Mutating an antibody Fv against a BolA family transcriptional regulator

The target was a BolA family transcriptional regulator, with this sequence: MSETRIAAIRQRLTDALEPSYLEVIDESHLHVGHPGAKDGKGHFRVVISSKQFKGLRPIAQHRLVYDAVADLLETDVHALSIEVR

The binder was an antibody Fv, which began as: VH: EVQLVQSGAEVKKPGSSVKVSCKASGGSSNVIYISWVRQAPGQGLEWMGVILRNVGIPNYAQKFQGRVTITADESTSTAYMELSSLRSEDTAVYYCARGKGGSGYPFYWGQGTLVTVSS VL: NFMLTQPHSVSESPGKTVTISCTRSSGRILKNGLQWYQQRPGSAPTTVIYEANKRPSGVPDRFSGSIDSSSNSASLTISGLKTEDEADYYCQSSDFSTDVLVFGGGTKLTVL

This is the structural model for those sequences.
Amino acid sequence: MSETRIAAIRQRLTDALEPSYLEVIDESHLHVGHPGAKDGKGHFRVVISSKQFKGLRPIAQHRLVYDAVADLLETDVHALSIEVR
Amino acid sequence: EVQLVQSGAEVKKPGSSVKVSCKASGGSSNVIYISWVRQAPGQGLEWMGVILRNVGIPNYAQKFQGRVTITADESTSTAYMELSSLRSEDTAVYYCARGKGGSGYPFYWGQGTLVTVSS
Amino acid sequence: NFMLTQPHSVSESPGKTVTISCTRSSGRILKNGLQWYQQRPGSAPTTVIYEANKRPSGVPDRFSGSIDSSSNSASLTISGLKTEDEADYYCQSSDFSTDVLVFGGGTKLTVL
């Protein structure tokens, strides 16, 4: 379950952004009892570097990441925090 | 299930400011972009700016830079657009719009808020 | 930034097919962030195509979208036209370098 969602996030980010660094961390265990966790949806943290971020403002960097996983945000992911390196 | 409900119509004098609210409810994640788009009578759609509500980061169209302020209150699921130094050319219907999933591109639209600027 | 150019108006008979073009003036037109909106008089826009060629739930499959890289344009195609399709149609594309969205000027579709 968790590995499947991590793999899905990794694949979408890899396909869209060709990251030079990518780490996807399942933080769902930190949010047990949170309203979002009741759906079985997870909380994830992404640490990512990509040449596509060069020259972009933080909101645009977030947009590229969230665009790549937008379908997962409807089904499998409640929250996704982003750390750009 | 996603709903965007905007504040009611307003009549303003030139030189004043207007603040329009957009409550965005529903959806399945806390990643929410709210765009603001206006449409003057008989004219097309014009993008004004956006906010990433869960982080509070805005971006503005160059035309409105310095006059527009977009903010959000995550606790009430509400975004705001404030336009200052109003002129008659700012008479328009102001829409908020939200992306599908975590997308930053308009997909779900609010009902619109008519702002009339007249002396 | 760039401009998106659409024909001012198009018309066609019920049952026929219409194609509305959207040409980007500079920078490559891409699927991501490429949207089509329908607006009936007095109403808010609604999304009929997203990401260039995807249909929202509830939008008939007679609505389709495409991109032509050689002309740097997108197209909205409506087959089997119905009188209810009479509306204004807007395309929208994004500029990632400035993080702005741009709308086309709109196309009035008349179904005669």

The target site centred on a helical stretch from Pro58 to Glu74, where hydrophobic Ile59, Tyr66 and Leu73 lay among charged Arg63, Asp67 and Glu74. It also included Lys41, Arg57 and His78 in loops and Ala79 in a strand. Residues are numbered sequentially along each chain, not by an antibody convention. Every structure and binding outcome here came from prediction rather than measurement.

1. With heavy-chain Ile57→Leu, predicted binding improved. In CDR-H2, isoleucine had rested against target Ile59, whereas leucine reached both Ile59 and Pro58. Moving the branch point farther from the backbone probably let a side chain of the same size cover this nonpolar patch better. The mutant became the working design.

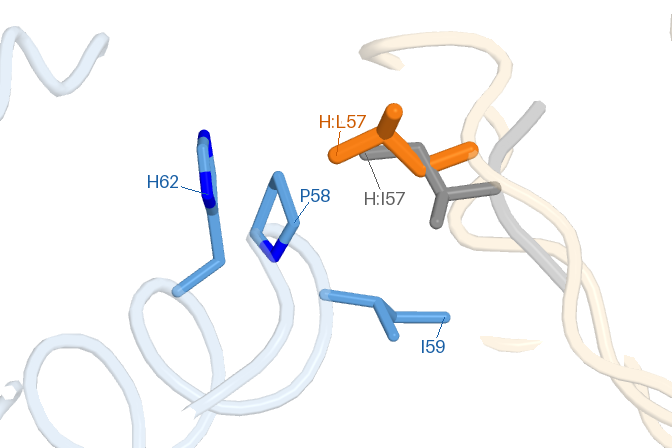
Heavy-chain Ile57→Leu is shown with the old side chain in gray, the new one in orange, and target Pro58, Ile59 and His62 in blue. In every panel, a dashed line is a polar contact in that particular model; the text follows the consensus of the predictions, so the two can differ.

2. Set against the working design, the heavy-chain Asn30→Tyr mutant was predicted to bind more weakly. This CDR-H1 position still met target Ala79 but lost its backbone-to-backbone hydrogen bond with His78. Heavy-chain Ser28 and Ser29 also lost contacts around target Leu73 and Glu74, suggesting that the ring displaced the loop. Asparagine was retained.

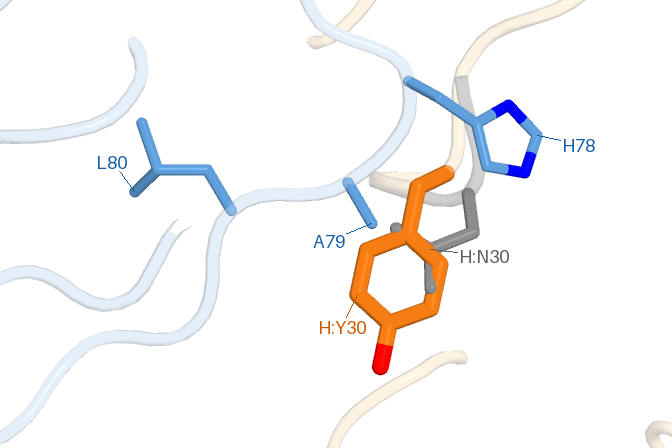
Heavy-chain Asn30→Tyr is shown beside target His78, Ala79 and Leu80.

3. The heavy-chain Gly101→Lys mutant had a looser modelled grip than the working design. The CDR-H3 glycine had only grazed target Glu74. Lysine lay against target Leu73 and hydrogen-bonded to its backbone, but approached the like charge of Lys41, while heavy-chain Ser28 and Ser29 lost their hold on Leu73. Repulsion and competition with CDR-H1 may have outweighed the new contacts, and the mutation was dropped.

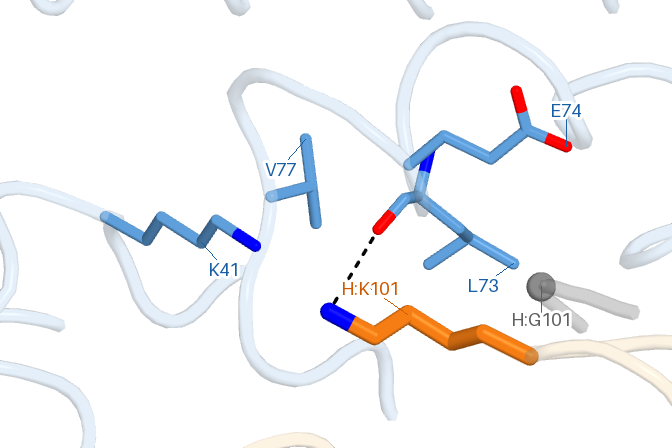
Heavy-chain Gly101→Lys is shown with target Lys41, Leu73, Glu74 and Val77.

4. Relative to the working design, heavy-chain Ser28→Val + Tyr33→Arg + Gly104→Asp sharply lowered predicted affinity. Ser28 had hydrogen-bonded with target Lys41, Leu73 and His78; Tyr33 had lain against target Ile59, Arg63 and Tyr66; and the Gly104 backbone had bonded to target Arg63. The mutant could not be placed reliably on the target and was discarded, with no single mutation identifiable as the cause.

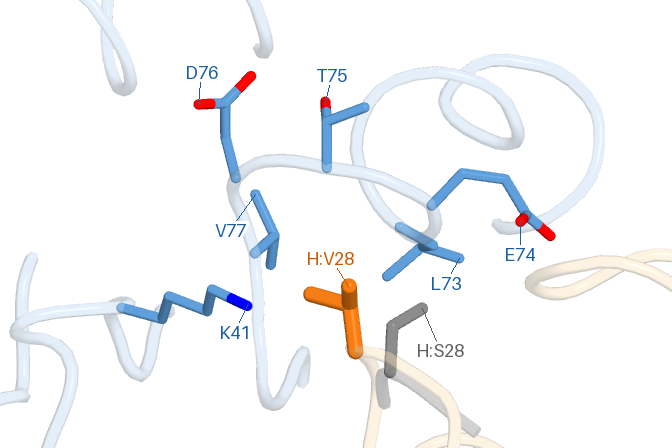
Heavy-chain Ser28→Val is shown with target Lys41 and Leu73 through Val77.

5. Heavy-chain Asn30→Leu brought a loss in computed affinity. Leucine preserved the backbone bond to target His78 and touched both His78 and Ala79, but heavy-chain Ser28 and Ser29 slipped from target Glu74 and His78, respectively. Keeping that bond was apparently insufficient when the neighbouring residues shifted, and asparagine stayed.

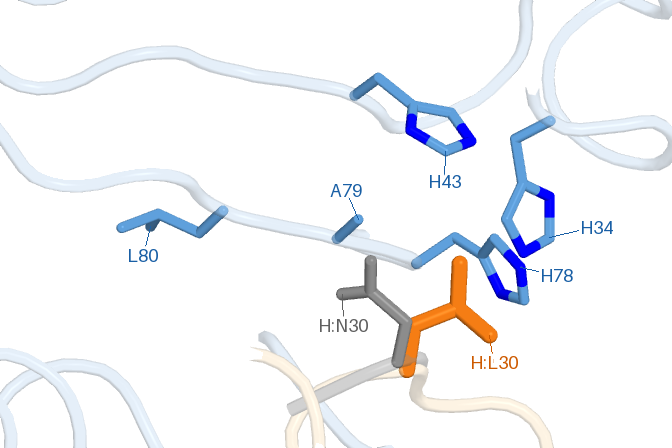
Heavy-chain Asn30→Leu is shown among target His34, His43, His78, Ala79 and Leu80.

6. The affinity predicted for heavy-chain Ser28→Glu + Tyr33→His + Leu52→Tyr trailed far behind that of the working design. Leu52 in CDR-H2 had fitted against target Ile59, His62 and Tyr66, sharing a patch with heavy-chain Tyr33, while Ser28 had adjoined target Glu74. Disturbed packing or repulsion between glutamates could have contributed, but no dependable model of the complex emerged to test either idea. None of these mutations was kept.

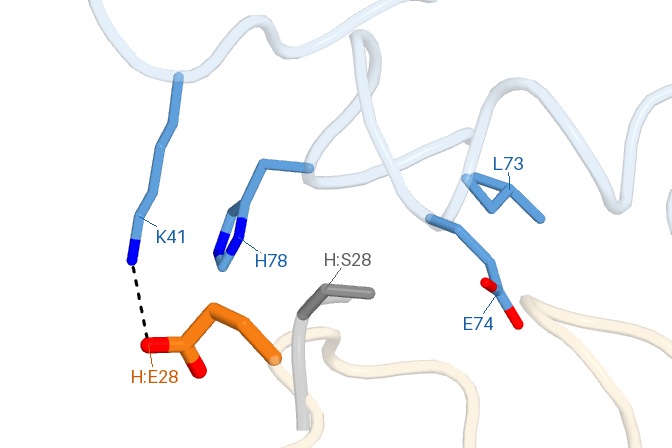
Heavy-chain Ser28→Glu is shown with target Lys41, Leu73, Glu74 and His78.

7. With heavy-chain Tyr105→Gln, predicted binding suffered. The CDR-H3 tyrosine had leaned on target Arg63, whereas glutamine only brushed Arg63 and Asp67. The backbone hydrogen bond of heavy-chain Gly104 also switched from target Arg63 to Asp67. A broad ring probably supported the arginine better than a flexible amide, and tyrosine was retained.

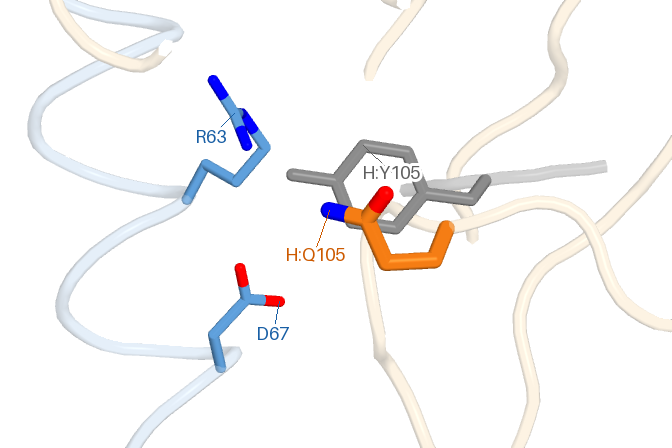
Heavy-chain Tyr105→Gln is shown beside target Arg63 and Asp67.

8. Compared with the working design, the heavy-chain Asn30→Ser mutant was expected to bind more weakly. Serine still touched target Ala79, but a side-chain hydrogen bond to the His78 backbone replaced the main-chain pairing. Heavy-chain Ser28 gained a bond to target Lys41 while losing Leu73 and Glu74, and heavy-chain Ser29 left target His78. Aromatic, aliphatic and small polar replacements had all unsettled these neighbours, suggesting that asparagine helped shape the loop. It was kept.

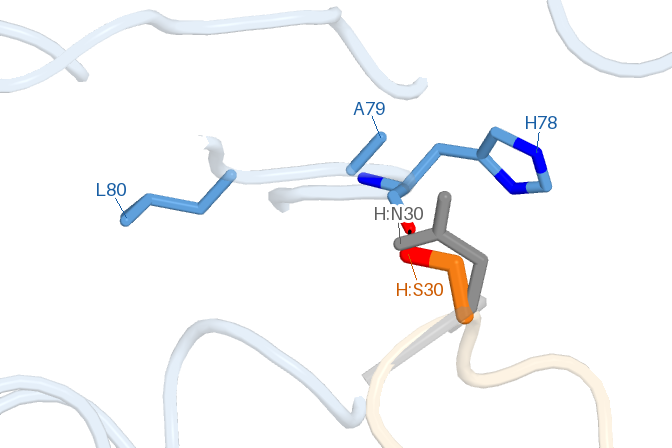
Heavy-chain Asn30→Ser is shown with target His78, Ala79 and Leu80.

9. The heavy-chain Leu57→Asp mutant held the target far more loosely in the prediction. Aspartate formed a salt bridge with target Arg57 and a hydrogen bond to the Ile59 backbone, but gave up leucine's contact with Pro58. Heavy-chain Asn59 also lost contact with target Ile59. The new bonds probably could not repay the cost of stripping water from a charge at this nonpolar patch, and leucine remained.

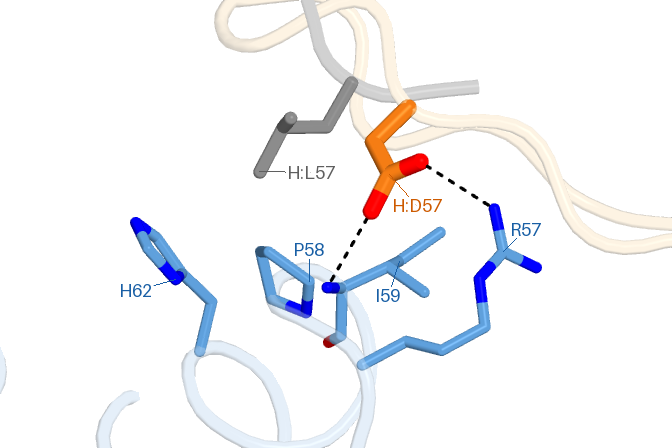
Heavy-chain Leu57→Asp is shown with target Arg57, Pro58, Ile59 and His62.

10. With the working design as the baseline, heavy-chain Tyr105→Ala lowered predicted affinity. Alanine lost the ring's contact with target Arg63 and found no lasting replacement. Heavy-chain Leu57 gained contact with target His62, but heavy-chain Ser28 and Ser29 withdrew from target Leu73. As with glutamine, the result suggested that nonpolar bulk beside Arg63 was useful. The mutation was dropped.

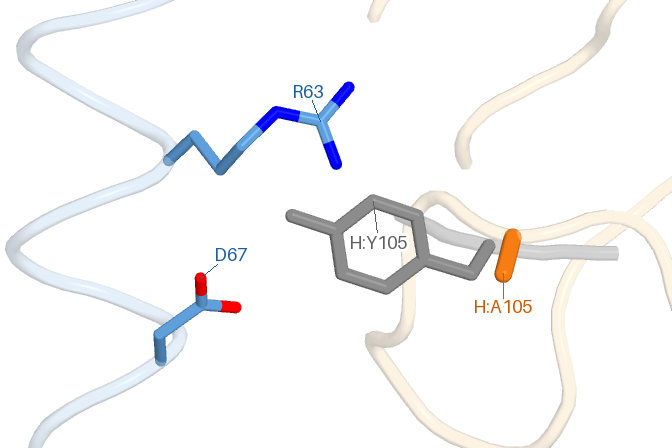
Heavy-chain Tyr105→Ala is shown with target Arg63 and Asp67.

11. Light-chain Asp99→Ile produced essentially no change in computed affinity. In CDR-L3, a salt bridge to target Arg63 gave way to nonpolar contact with Ala60 and Arg63. The exchange appeared roughly even, implying that the salt bridge was replaceable. The working design stayed as it was.

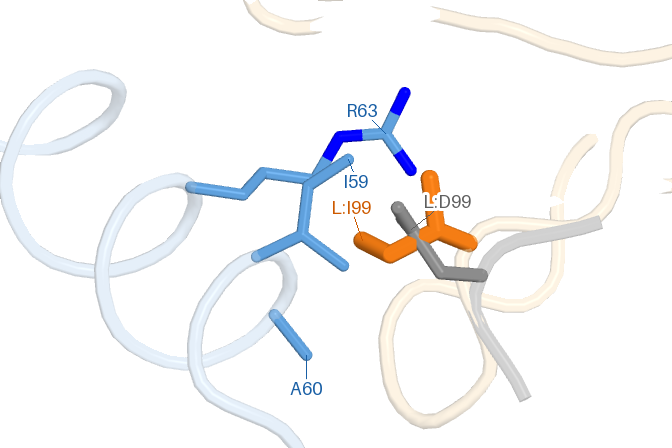
Light-chain Asp99→Ile is shown beside target Ile59, Ala60 and Arg63.

12. The predicted affinity of the heavy-chain Val31→Tyr mutant fell far short of the working design's. The CDR-H1 valine had nestled against target Tyr66 and Leu73. Tyrosine may have been too large for that space, although the mutant yielded no trustworthy bound structure to inspect. Valine was retained.

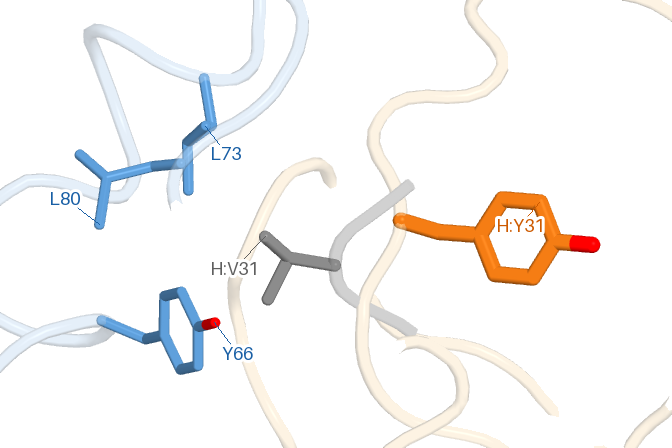
Heavy-chain Val31→Tyr is shown with target Tyr66, Leu73 and Leu80.

13. With heavy-chain Val31→Ile, modelled binding suffered. Isoleucine met target Tyr66 and Leu73 just as valine had, so the contacts did not explain the loss. Taken with the tyrosine result, it suggested little room for even one extra carbon. Valine again stayed.

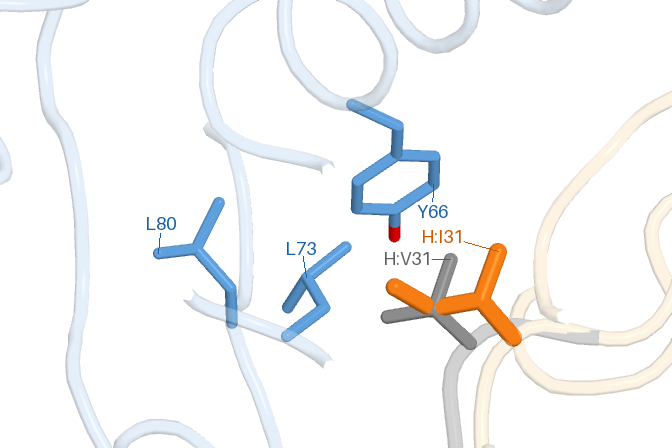
Heavy-chain Val31→Ile is shown with target Tyr66, Leu73 and Leu80.

14. Against the working design, the heavy-chain Gly104→Ile mutant was predicted to bind more tightly. Glycine's backbone hydrogen bond to target Arg63 gave way to side-chain packing against the same residue, and heavy-chain Leu57 reached target His62. Heavy-chain Lys100 lost its salt bridge to target Glu74, and heavy-chain Tyr105 left Arg63. Isoleucine may have taken over the ring's role, since arginine offers a hydrocarbon stem as well as a charge. This mutant became the working design.

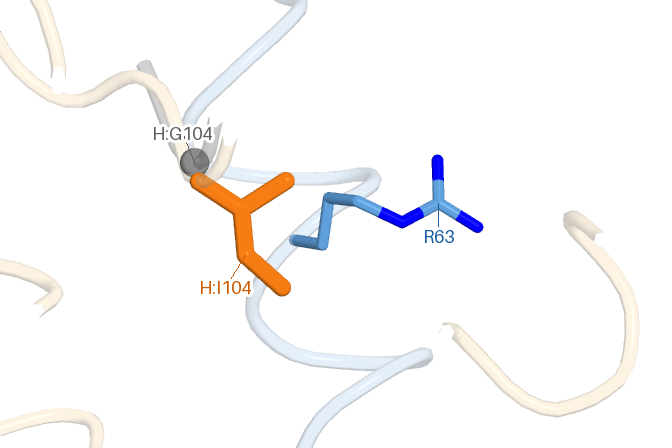
Heavy-chain Gly104→Ile is shown beside target Arg63.

15. The mutant combining heavy-chain Gly102→Ala + heavy-chain Ser103→Lys + light-chain Asp99→Gly had a tighter predicted grip than the working design. Ala102, like glycine, skimmed target Tyr66 and Leu73, adding faint contact with Asp67 and Glu74. Lys103 formed a salt bridge with target Asp67, where serine had lacked a consistent partner. Light-chain Gly99 gave up the salt bridge to target Arg63 and only grazed Ile59 and Ala60. Nearby, however, light-chain Ser94 hydrogen-bonded to target Arg63, while light-chain Ser97 and Thr98 engaged target Arg57 through backbone pairing and packing, respectively. The new charge pair or a more flexible CDR-L3 may have helped, but no mutation was tested alone. All three were kept.

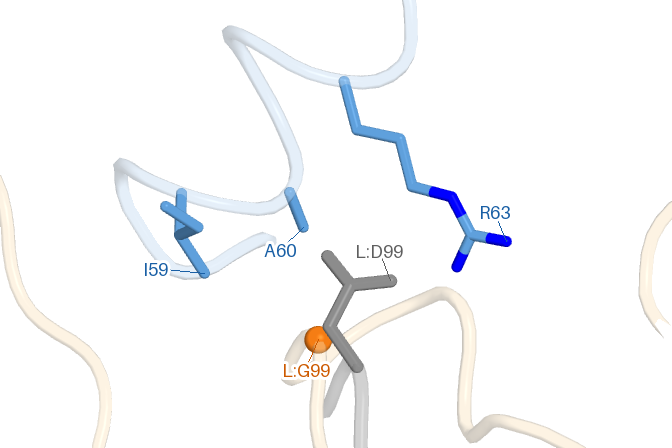
Light-chain Asp99→Gly is shown with target Ile59, Ala60 and Arg63.

The best design carried heavy-chain Ile57→Leu + Gly102→Ala + Ser103→Lys + Gly104→Ile together with light-chain Asp99→Gly, and was predicted to bind far better than the starting Fv. Its sequence was: VH: EVQLVQSGAEVKKPGSSVKVSCKASGGSSNVIYISWVRQAPGQGLEWMGVILRNVGLPNYAQKFQGRVTITADESTSTAYMELSSLRSEDTAVYYCARGKGAKIYPFYWGQGTLVTVSS VL: NFMLTQPHSVSESPGKTVTISCTRSSGRILKNGLQWYQQRPGSAPTTVIYEANKRPSGVPDRFSGSIDSSSNSASLTISGLKTEDEADYYCQSSDFSTGVLVFGGGTKLTVL

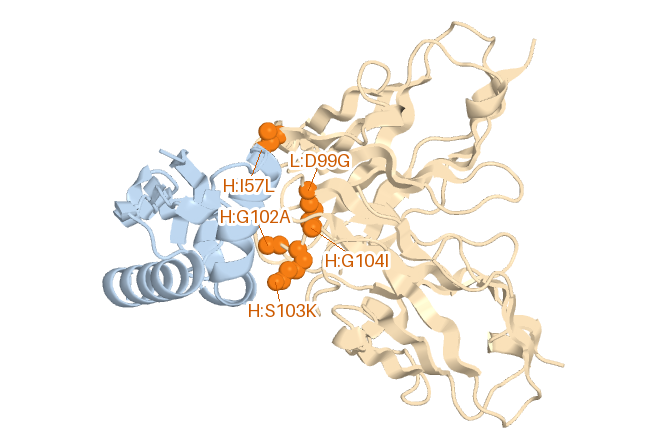
The whole final complex is shown with the target in pale blue, the binder in pale orange, and side chains that differ from the start as orange spheres.

Overall, the predictions favored a closely fitted hydrophobic surface along the target helix: heavy-chain Val31 against target Tyr66 and Leu73, and heavy-chain Tyr33, Leu52 and Leu57 across target Pro58, Ile59, His62 and Tyr66, although Tyr33 and Leu52 were never varied alone. They also favored asparagine at heavy-chain position 30, with its backbone paired to target His78, and nonpolar bulk against target Arg63, supplied first by heavy-chain Tyr105 and later by Ile104. Heavy-chain Lys103 opposite target Asp67, heavy-chain Ala102 and light-chain Gly99 were favored as a group. The predictions argued against enlarging heavy-chain Val31, placing an acid at heavy-chain position 57 or a lysine near target Lys41, and accepting new contacts that pulled CDR-H1 away from target Leu73, Glu74 and His78.